User: The target is damage-inducible protein DinB from Bacteroidota: MINLAVQRYIYSMKEALLQFARYNIWANKLMIDTLLKLTAEQLDMEITSSFNTIRKTVQHTYAAEYIWLQRLQLVENPVWAGNDTDMAIADVCADWLKVSEALAAFVEKQFDDRALEHVVQYYNMQKQLFKTPVYQVLQHTFNHATYHRGQLITMLRQAGVTKIPSTDYIKMIWKN

The starting nanobody, numbered sequentially, is: EVQLVESGGGLVQAGGSLRLSCVASGITLESRIIAWYRQPPGNERDWVATIHRKSTKYADSVKGRFTVSRDNAKNTLYLQMNSLEPEDTATYYCWDLIDDIWGQGTLVTVSS

The predicted pose of the binder on its target:
């Protein structure tokens, strides 16, 4: 009897990663709402950062989520979409959100924490082999997205956007 | 609702050609990474080709023989298969990775 109540309060690695994946969706939705209102001039304004425009930063962030999804799903010869900066921003944002949702669905499909400990083998662009546990791939993916969303916030301010939503993780938690 | 429907499979002699179609509804193929896979009888699905905008990639076993193309106006993906070999016998599927949607498949049989 008592063990069922205790089990409900134990927070698994899967539950933590699923919450992080859901945060990633929530934060990306807020960014996308703002990004879809930008002019081409704002999207392509030169700003010193890891990538020198908002458009390139969004494309990179999307491409990073997408290549990790492909690797997690064991797709042969994964496609890097980071250089496709000629895509319309609305198309990038629509696909970006769907990839974020697919990453959460991937986490939800994992049977237990042991599934998250399985090692993914993949090659980088230099054909070097890497072996990384699924849970570390997921942590990296969502942390990397958070990193670039931080850059996007600063770039949006420099491009003259005055109403920028907060993507602070704790604000998602407060709404629950 | 997202649907992918393959067609164009059939029986062909070795050295022959076929063109497969994958018609999509509920998504716009132009902005998607879409792949062709095949499942030989009694085997697992193998990757064949991927198209992303103007970029295409092919499995080594089909390079130079298969060509993927897309007609954006018809929201249709094509797989042109030339110089077919008996080892190309399989059920061919198109796949949208983002929505994780497969078509029903179309059977290609290559006779010796």
């Amino acid at each position: 009897m008592i063990n069922l109540a205790v089990q409900r309060y134990i927070y698994s690695m899967k539950e933590a990663l699923l919450q992080f994946a859901r945060y990633n969706i929530w934060a990306n939705k807020l960014m996308i709402d703002t990004l879809l209102k930008l002019t081409a001039e704002q999207l392509d304004m030169e700003i010193t950062s890891s990538f020198n425009t908002i458009r390139k930063t969004v494309q990179h962030t999307y491409a990073a989520e997408y290549i990790w999804l492909q690797r997690l799903q064991l797709v042969e010869n994964p496609v890097w979409a980071g250089n496709d900066t000629d895509m319309a921003i609305a198309d990038v944002c629509a696909d970006w959100l769907k990839v974020s949702e697919a990453l959460a669905a991937f986490v939800e499909k994992q049977f237990d924490d042991r599934a998250l400990e399985h090692v993914v083998q993949y090659y980088n662009m230099q054909k070097q082999l890497f072996k990384t546990p699924v849970y570390q791939v997921l942590q990296h993916t969502f942390n990397h997205a958070t990193y670039h969303r931080g850059q996007l916030i600063t770039m949006l301010r420099q491009a003259g956007v005055t109403k920028i939503p907060s993507t602070d993780y704790i604000k998602m938690i407060w709404k629950n | 609702e997202v649907q992918l429907v393959e067609s164009g499979g059939g029986l062909v002699q070795a050295g022959g050609s076929l063109r497969l179609s994958c018609v999509a509804s509920g998504i716009t193929l132009e902005s998607r990474i879409i792949a062709w896979y095949r499942q030989p009888p009694g085997n697992e699905r193998d990757w064949v080709a991927t198209i992303h905008r103007k970029s295409t990639k092919y499995a080594d076993s089909v390079k130079g023989r298969f060509t993927v193309s897309r007609d954006n106006a018809k929201n249709t993906l094509y797989l042109q298969m030339n110089s077919l070999e008996p080892e190309d016998t399989a059920t061919y599927y198109c796949w949208d990775l983002i929505d994780d949607i497969w078509g029903q498949g179309t059977l290609v049989t290559v006779s010796s």

Expert: Every structure and outcome here is a model's prediction, with no binding measured.

User: The binder's H52, in CDR2, rests against target V79 and A81 and hydrogen-bonds to D84. What does H52→Y do?

Expert: Predicted binding is about the same, so the start remains the incumbent. Tyrosine keeps those contacts, and binder R53 gains a salt bridge to target D84. One polar ring apparently substitutes for another.

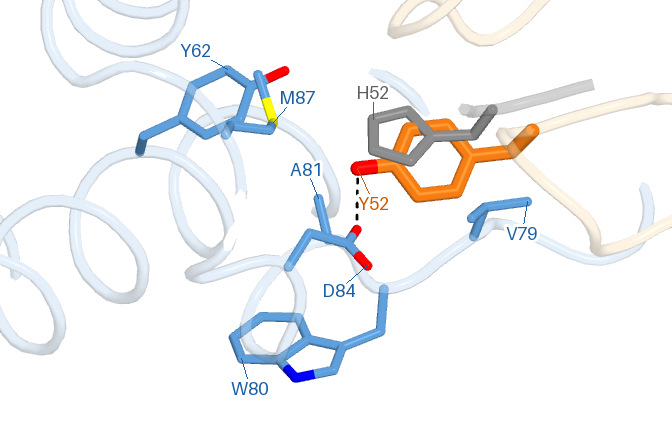
H52→Y near target V79, A81 and D84, with the old side chain gray, the new one orange and target residues blue. Dashes in these pictures mark polar contacts in a single prediction; only those that persist from model to model count as bonds in the text.

User: D100 in CDR3 forms a salt bridge with target K109. What about D100→G?

Expert: Predicted binding hardly moves, and the swap is dropped. Glycine makes no lasting contact, and binder L97 loses target L69. The bridge seems dispensable here.

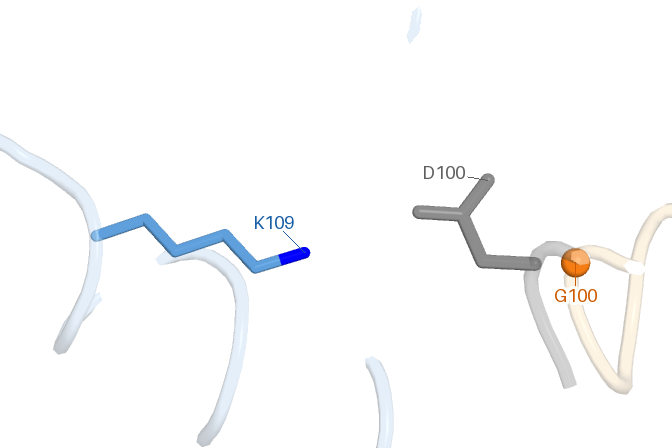
D100→G beside target K109.

User: And T50→H, where the CDR2 threonine only grazes target V79?

Expert: The design is predicted to bind about as well, so T50 stays. Histidine contacts target N77 and V79 and hydrogen-bonds to the N77 backbone, while binder S31 and I33 gain hydrogen bonds to target D95 and Y66. These bonds may only repay the cost of displacing water.

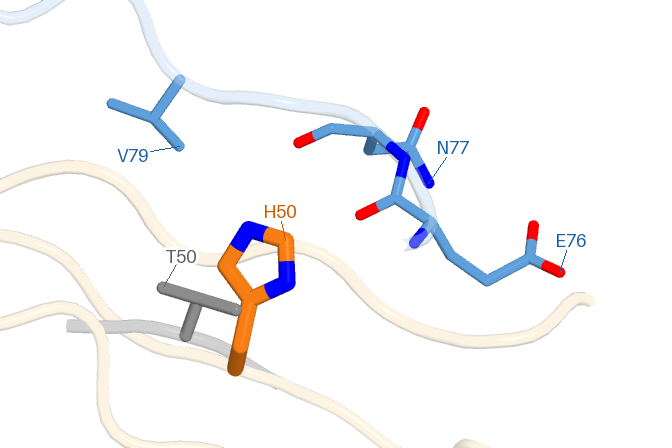
T50→H near target E76, N77 and V79.

User: L97 in CDR3 lies against target Y66, L69, Q70 and V75. How does L97→I fare?

Expert: It is predicted to bind more tightly and becomes the incumbent. Isoleucine keeps only Y66 and V75, so the contacts don't explain the gain. Branching nearer the backbone may steady the loop.

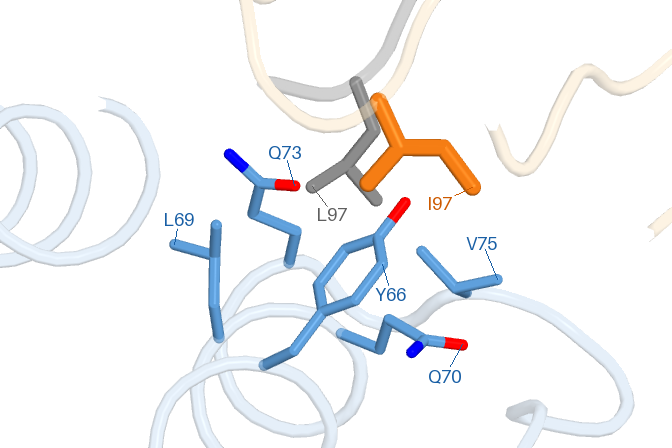
L97→I among target Y66, L69, Q70 and V75.

User: I33 in CDR1 touches target Y66 and V79. What happens with I33→L?

Expert: Predicted affinity is essentially unchanged, and I33 stays. Leucine keeps V79 and trades packing against Y66 for a backbone hydrogen bond, while binder H52 loses its bond to target D84. These changes may cancel.

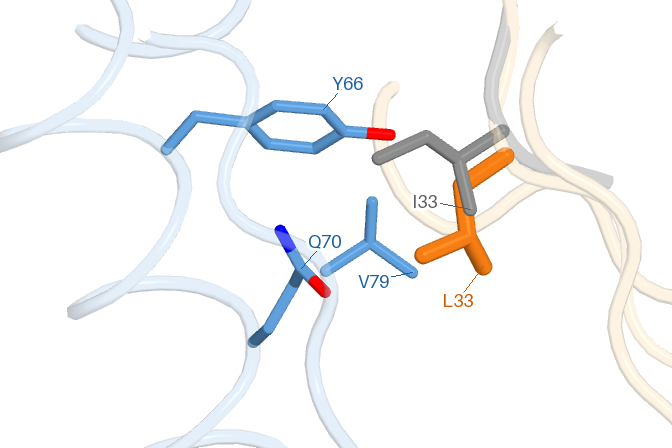
I33→L near target Y66, Q70 and V79.

User: R32 in CDR1 pairs with target D95 but sits near the similarly charged K98. What about R32→D?

Expert: This design is predicted to bind more weakly and is set aside. It has no reliable placement, so its contacts are unknown. Losing the D95 bridge may be costly when nothing else replaces it.

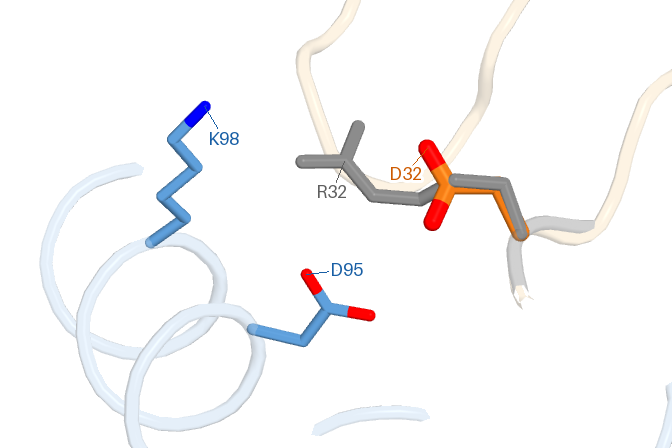
R32→D overlaid on the earlier pose, near target D95 and K98.

User: In CDR1, I27 brushes target K98, and S31 brushes target M87 and D95. Binder H52 meets target V79, A81 and D84. What does I27→W + S31→H + H52→M do?

Expert: The incumbent stays, as this design is predicted to bind far more weakly. The model cannot place it confidently. Added CDR1 bulk or loss of the polar ring at 52 could be responsible, but the effects can't be separated.

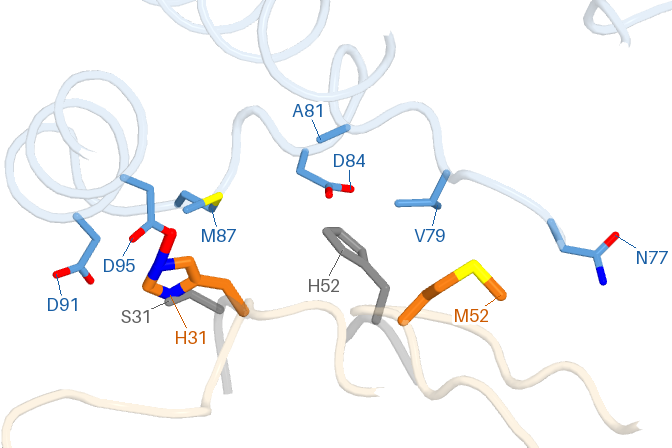
S31→H + H52→M near target V79, D84, M87 and D95.

User: I98 in CDR3 nestles against target Y66, D95, K98 and V99. How about I98→D?

Expert: It is predicted to bind far more weakly and is discarded. No dependable pose emerges. A carboxylate probably suits this partly nonpolar patch poorly, especially beside target D95.

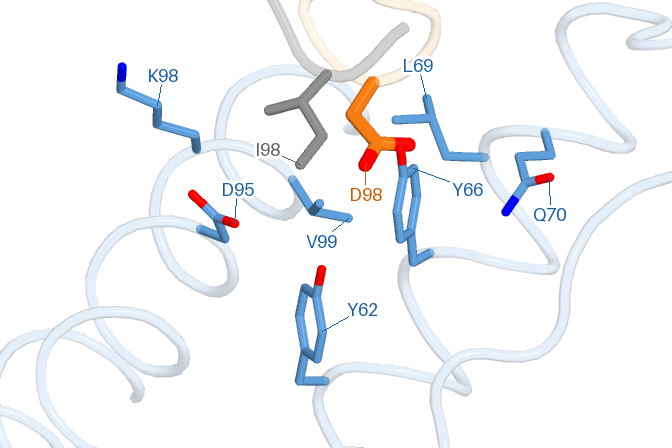
I98→D overlaid on the earlier pose, among target Y66, D95, K98 and V99.

User: Binder R32 bridges to target D95, binder H52 bonds to target D84, and S55 in CDR2 has no stable contact. What about R32→D + H52→Y + S55→I?

Expert: Predicted to bind more tightly, this becomes the incumbent, with I97 retained. D32 forms a salt bridge with target K98. Y52 hydrogen-bonds to target Y62 and D95 and lies against Y66 and V79, and I55 also meets target V79. Binder R53 leaves target D84 and D86 and pairs with D95.

That shift may replace the bridge R32 supplied, which would explain why D32 is now tolerated. Alone, R32→D was unfavorable and H52→Y neutral on the start, while S55→I is untested alone, so the credit belongs to the combination.

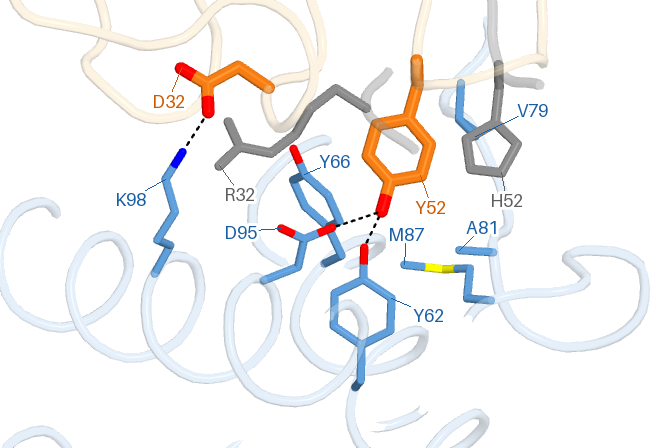
R32→D + H52→Y near target Y62, V79, D95 and K98.

User: Binder I33 now touches target Y66 and Q70, R53 meets target M87 and D95, and D100 skims target Q73 and K109. What does I33→L + R53→Y + D100→W do?

Expert: The design is predicted to bind far more weakly, and none of it is kept. Its placement is uncertain. Losing the R53 bridge is a plausible cause, though tryptophan's bulk or the leucine could contribute.

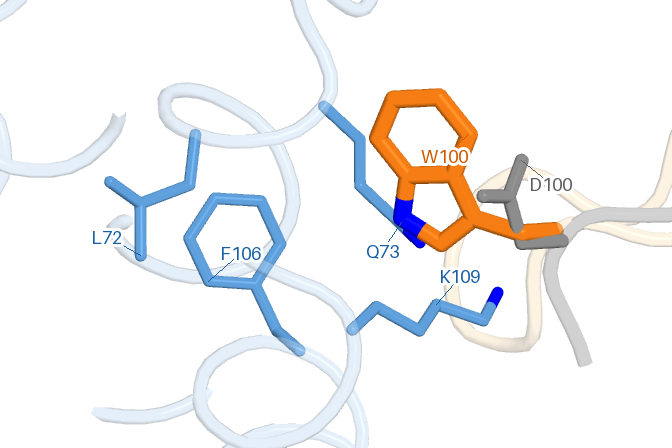
D100→W overlaid on the earlier pose, near target Q73, F106 and K109.

User: And I98→P, with the isoleucine now against target Y66, K98, V99 and A102?

Expert: This design is predicted to bind far more tightly and takes over as the incumbent. Proline touches only target K98, which gains a salt bridge from binder D99 and loses a hydrogen bond from binder S31. Binder Y52 loses target Y66 and D95. Proline's constrained backbone may hold CDR3 in a useful shape, outweighing the lost contacts.

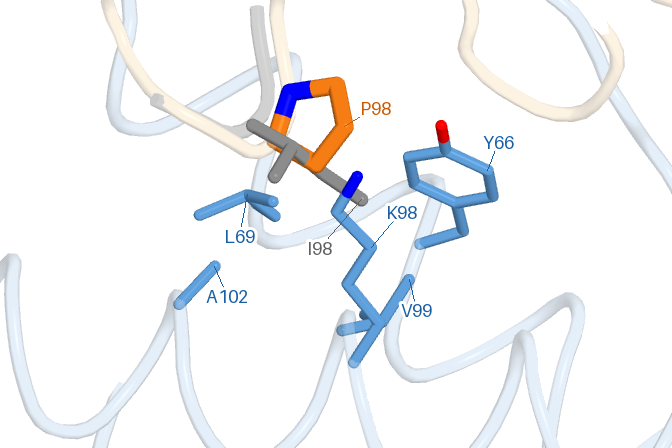
I98→P near target Y66, K98, V99 and A102.

User: R53 still leans on target M87 and pairs with D95. What about R53→E?

Expert: With the charge reversed, the design is predicted to bind far more weakly, so R53 stays. There is no trustworthy pose, but glutamate would likely be repelled by target D84, D91 and D95.

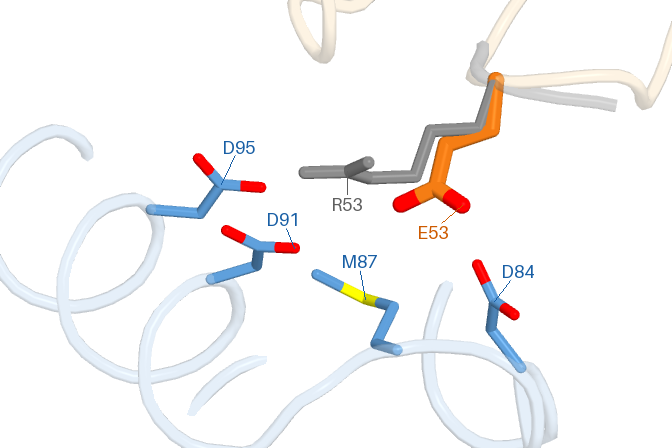
R53→E overlaid on the earlier pose, near target D84, M87, D91 and D95.

User: Binder I33 contacts target Y66 and Q70, T50 grazes target V79, and D99 pairs with target K98. How does I33→E + T50→N + D99→N fare?

Expert: It is predicted to bind more weakly, and the incumbent stands. E33 hydrogen-bonds to target Y66 and touches V79, N50 bonds to the target N77 backbone, and N99 has no lasting contact. The new bonds may not repay the lost bridge and a charge on a nonpolar surface, though no swap is isolated.

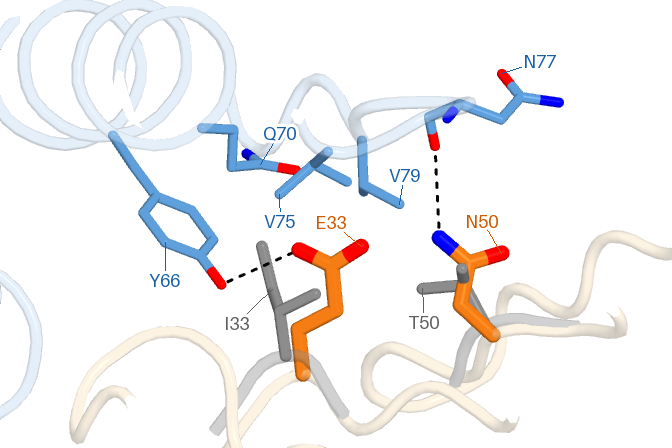
I33→E + T50→N near target Y66, Q70, N77 and V79.

User: What about R53→N, replacing the arginine that meets target M87 and D95?

Expert: The design is predicted to bind far more weakly and is dropped. Asparagine hydrogen-bonds to target D84 but loses both earlier contacts. Since a neutral residue also suffers, arginine's charge and reach probably matter.

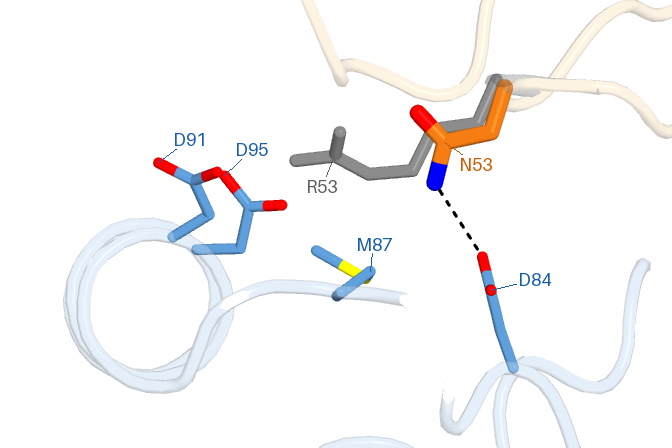
R53→N near target D84, M87, D91 and D95.

User: I55 touches target V79, I97 meets target V75 and Q73, and D100 meets target Q73 and K109. What does I55→Y + I97→S + D100→Y do?

Expert: It is predicted to bind far more weakly, leaving the incumbent in place. Without a reliable pose the cause is unclear. Serine may give up nonpolar packing, or the tyrosines may crowd the interface.

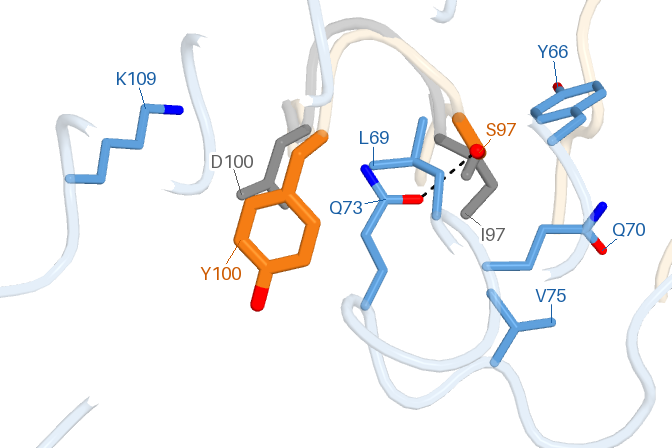
I97→S + D100→Y near target Q73, V75 and K109.

User: Which design is best overall?

Expert: It carries R32→D + H52→Y + S55→I + L97→I + I98→P and is predicted to bind far more tightly than the start, with a confidently modelled interface: EVQLVESGGGLVQAGGSLRLSCVASGITLESDIIAWYRQPPGNERDWVATIYRKITKYADSVKGRFTVSRDNAKNTLYLQMNSLEPEDTATYYCWDIPDDIWGQGTLVTVSS

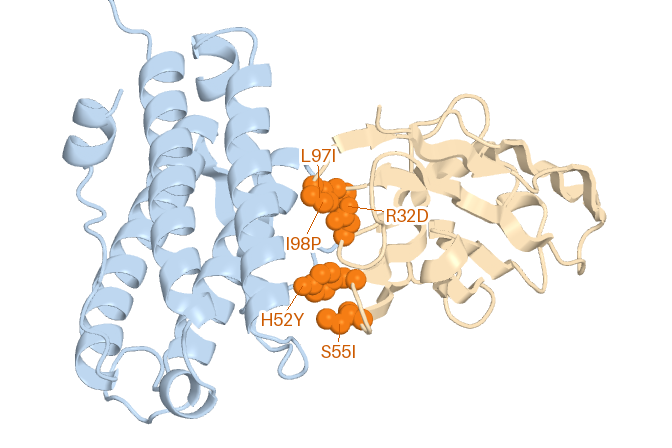
The final complex, with the target pale blue, the binder pale orange and changed side chains as orange spheres.

User: What does this target want from a binder?

Expert: The predictions favor matched charges along one target helix: a long, positive side chain at binder 53 for target D95, and acids at binder 32 and 99 for target K98. D32 is favored only alongside Y52 and I55, a polar ring reaching target Y62 and a nonpolar side chain covering target V79.

In CDR3, they favor isoleucine at 97 against target V75 and proline at 98, suggesting that loop shape matters more than extra contacts. An aliphatic residue at binder 33 suits target Y66.

They disfavor an acid at binder 98, and an acid or short neutral residue at 53. Combinations placing large aromatics at binder 27 or 100 also fare poorly, though those swaps are never isolated.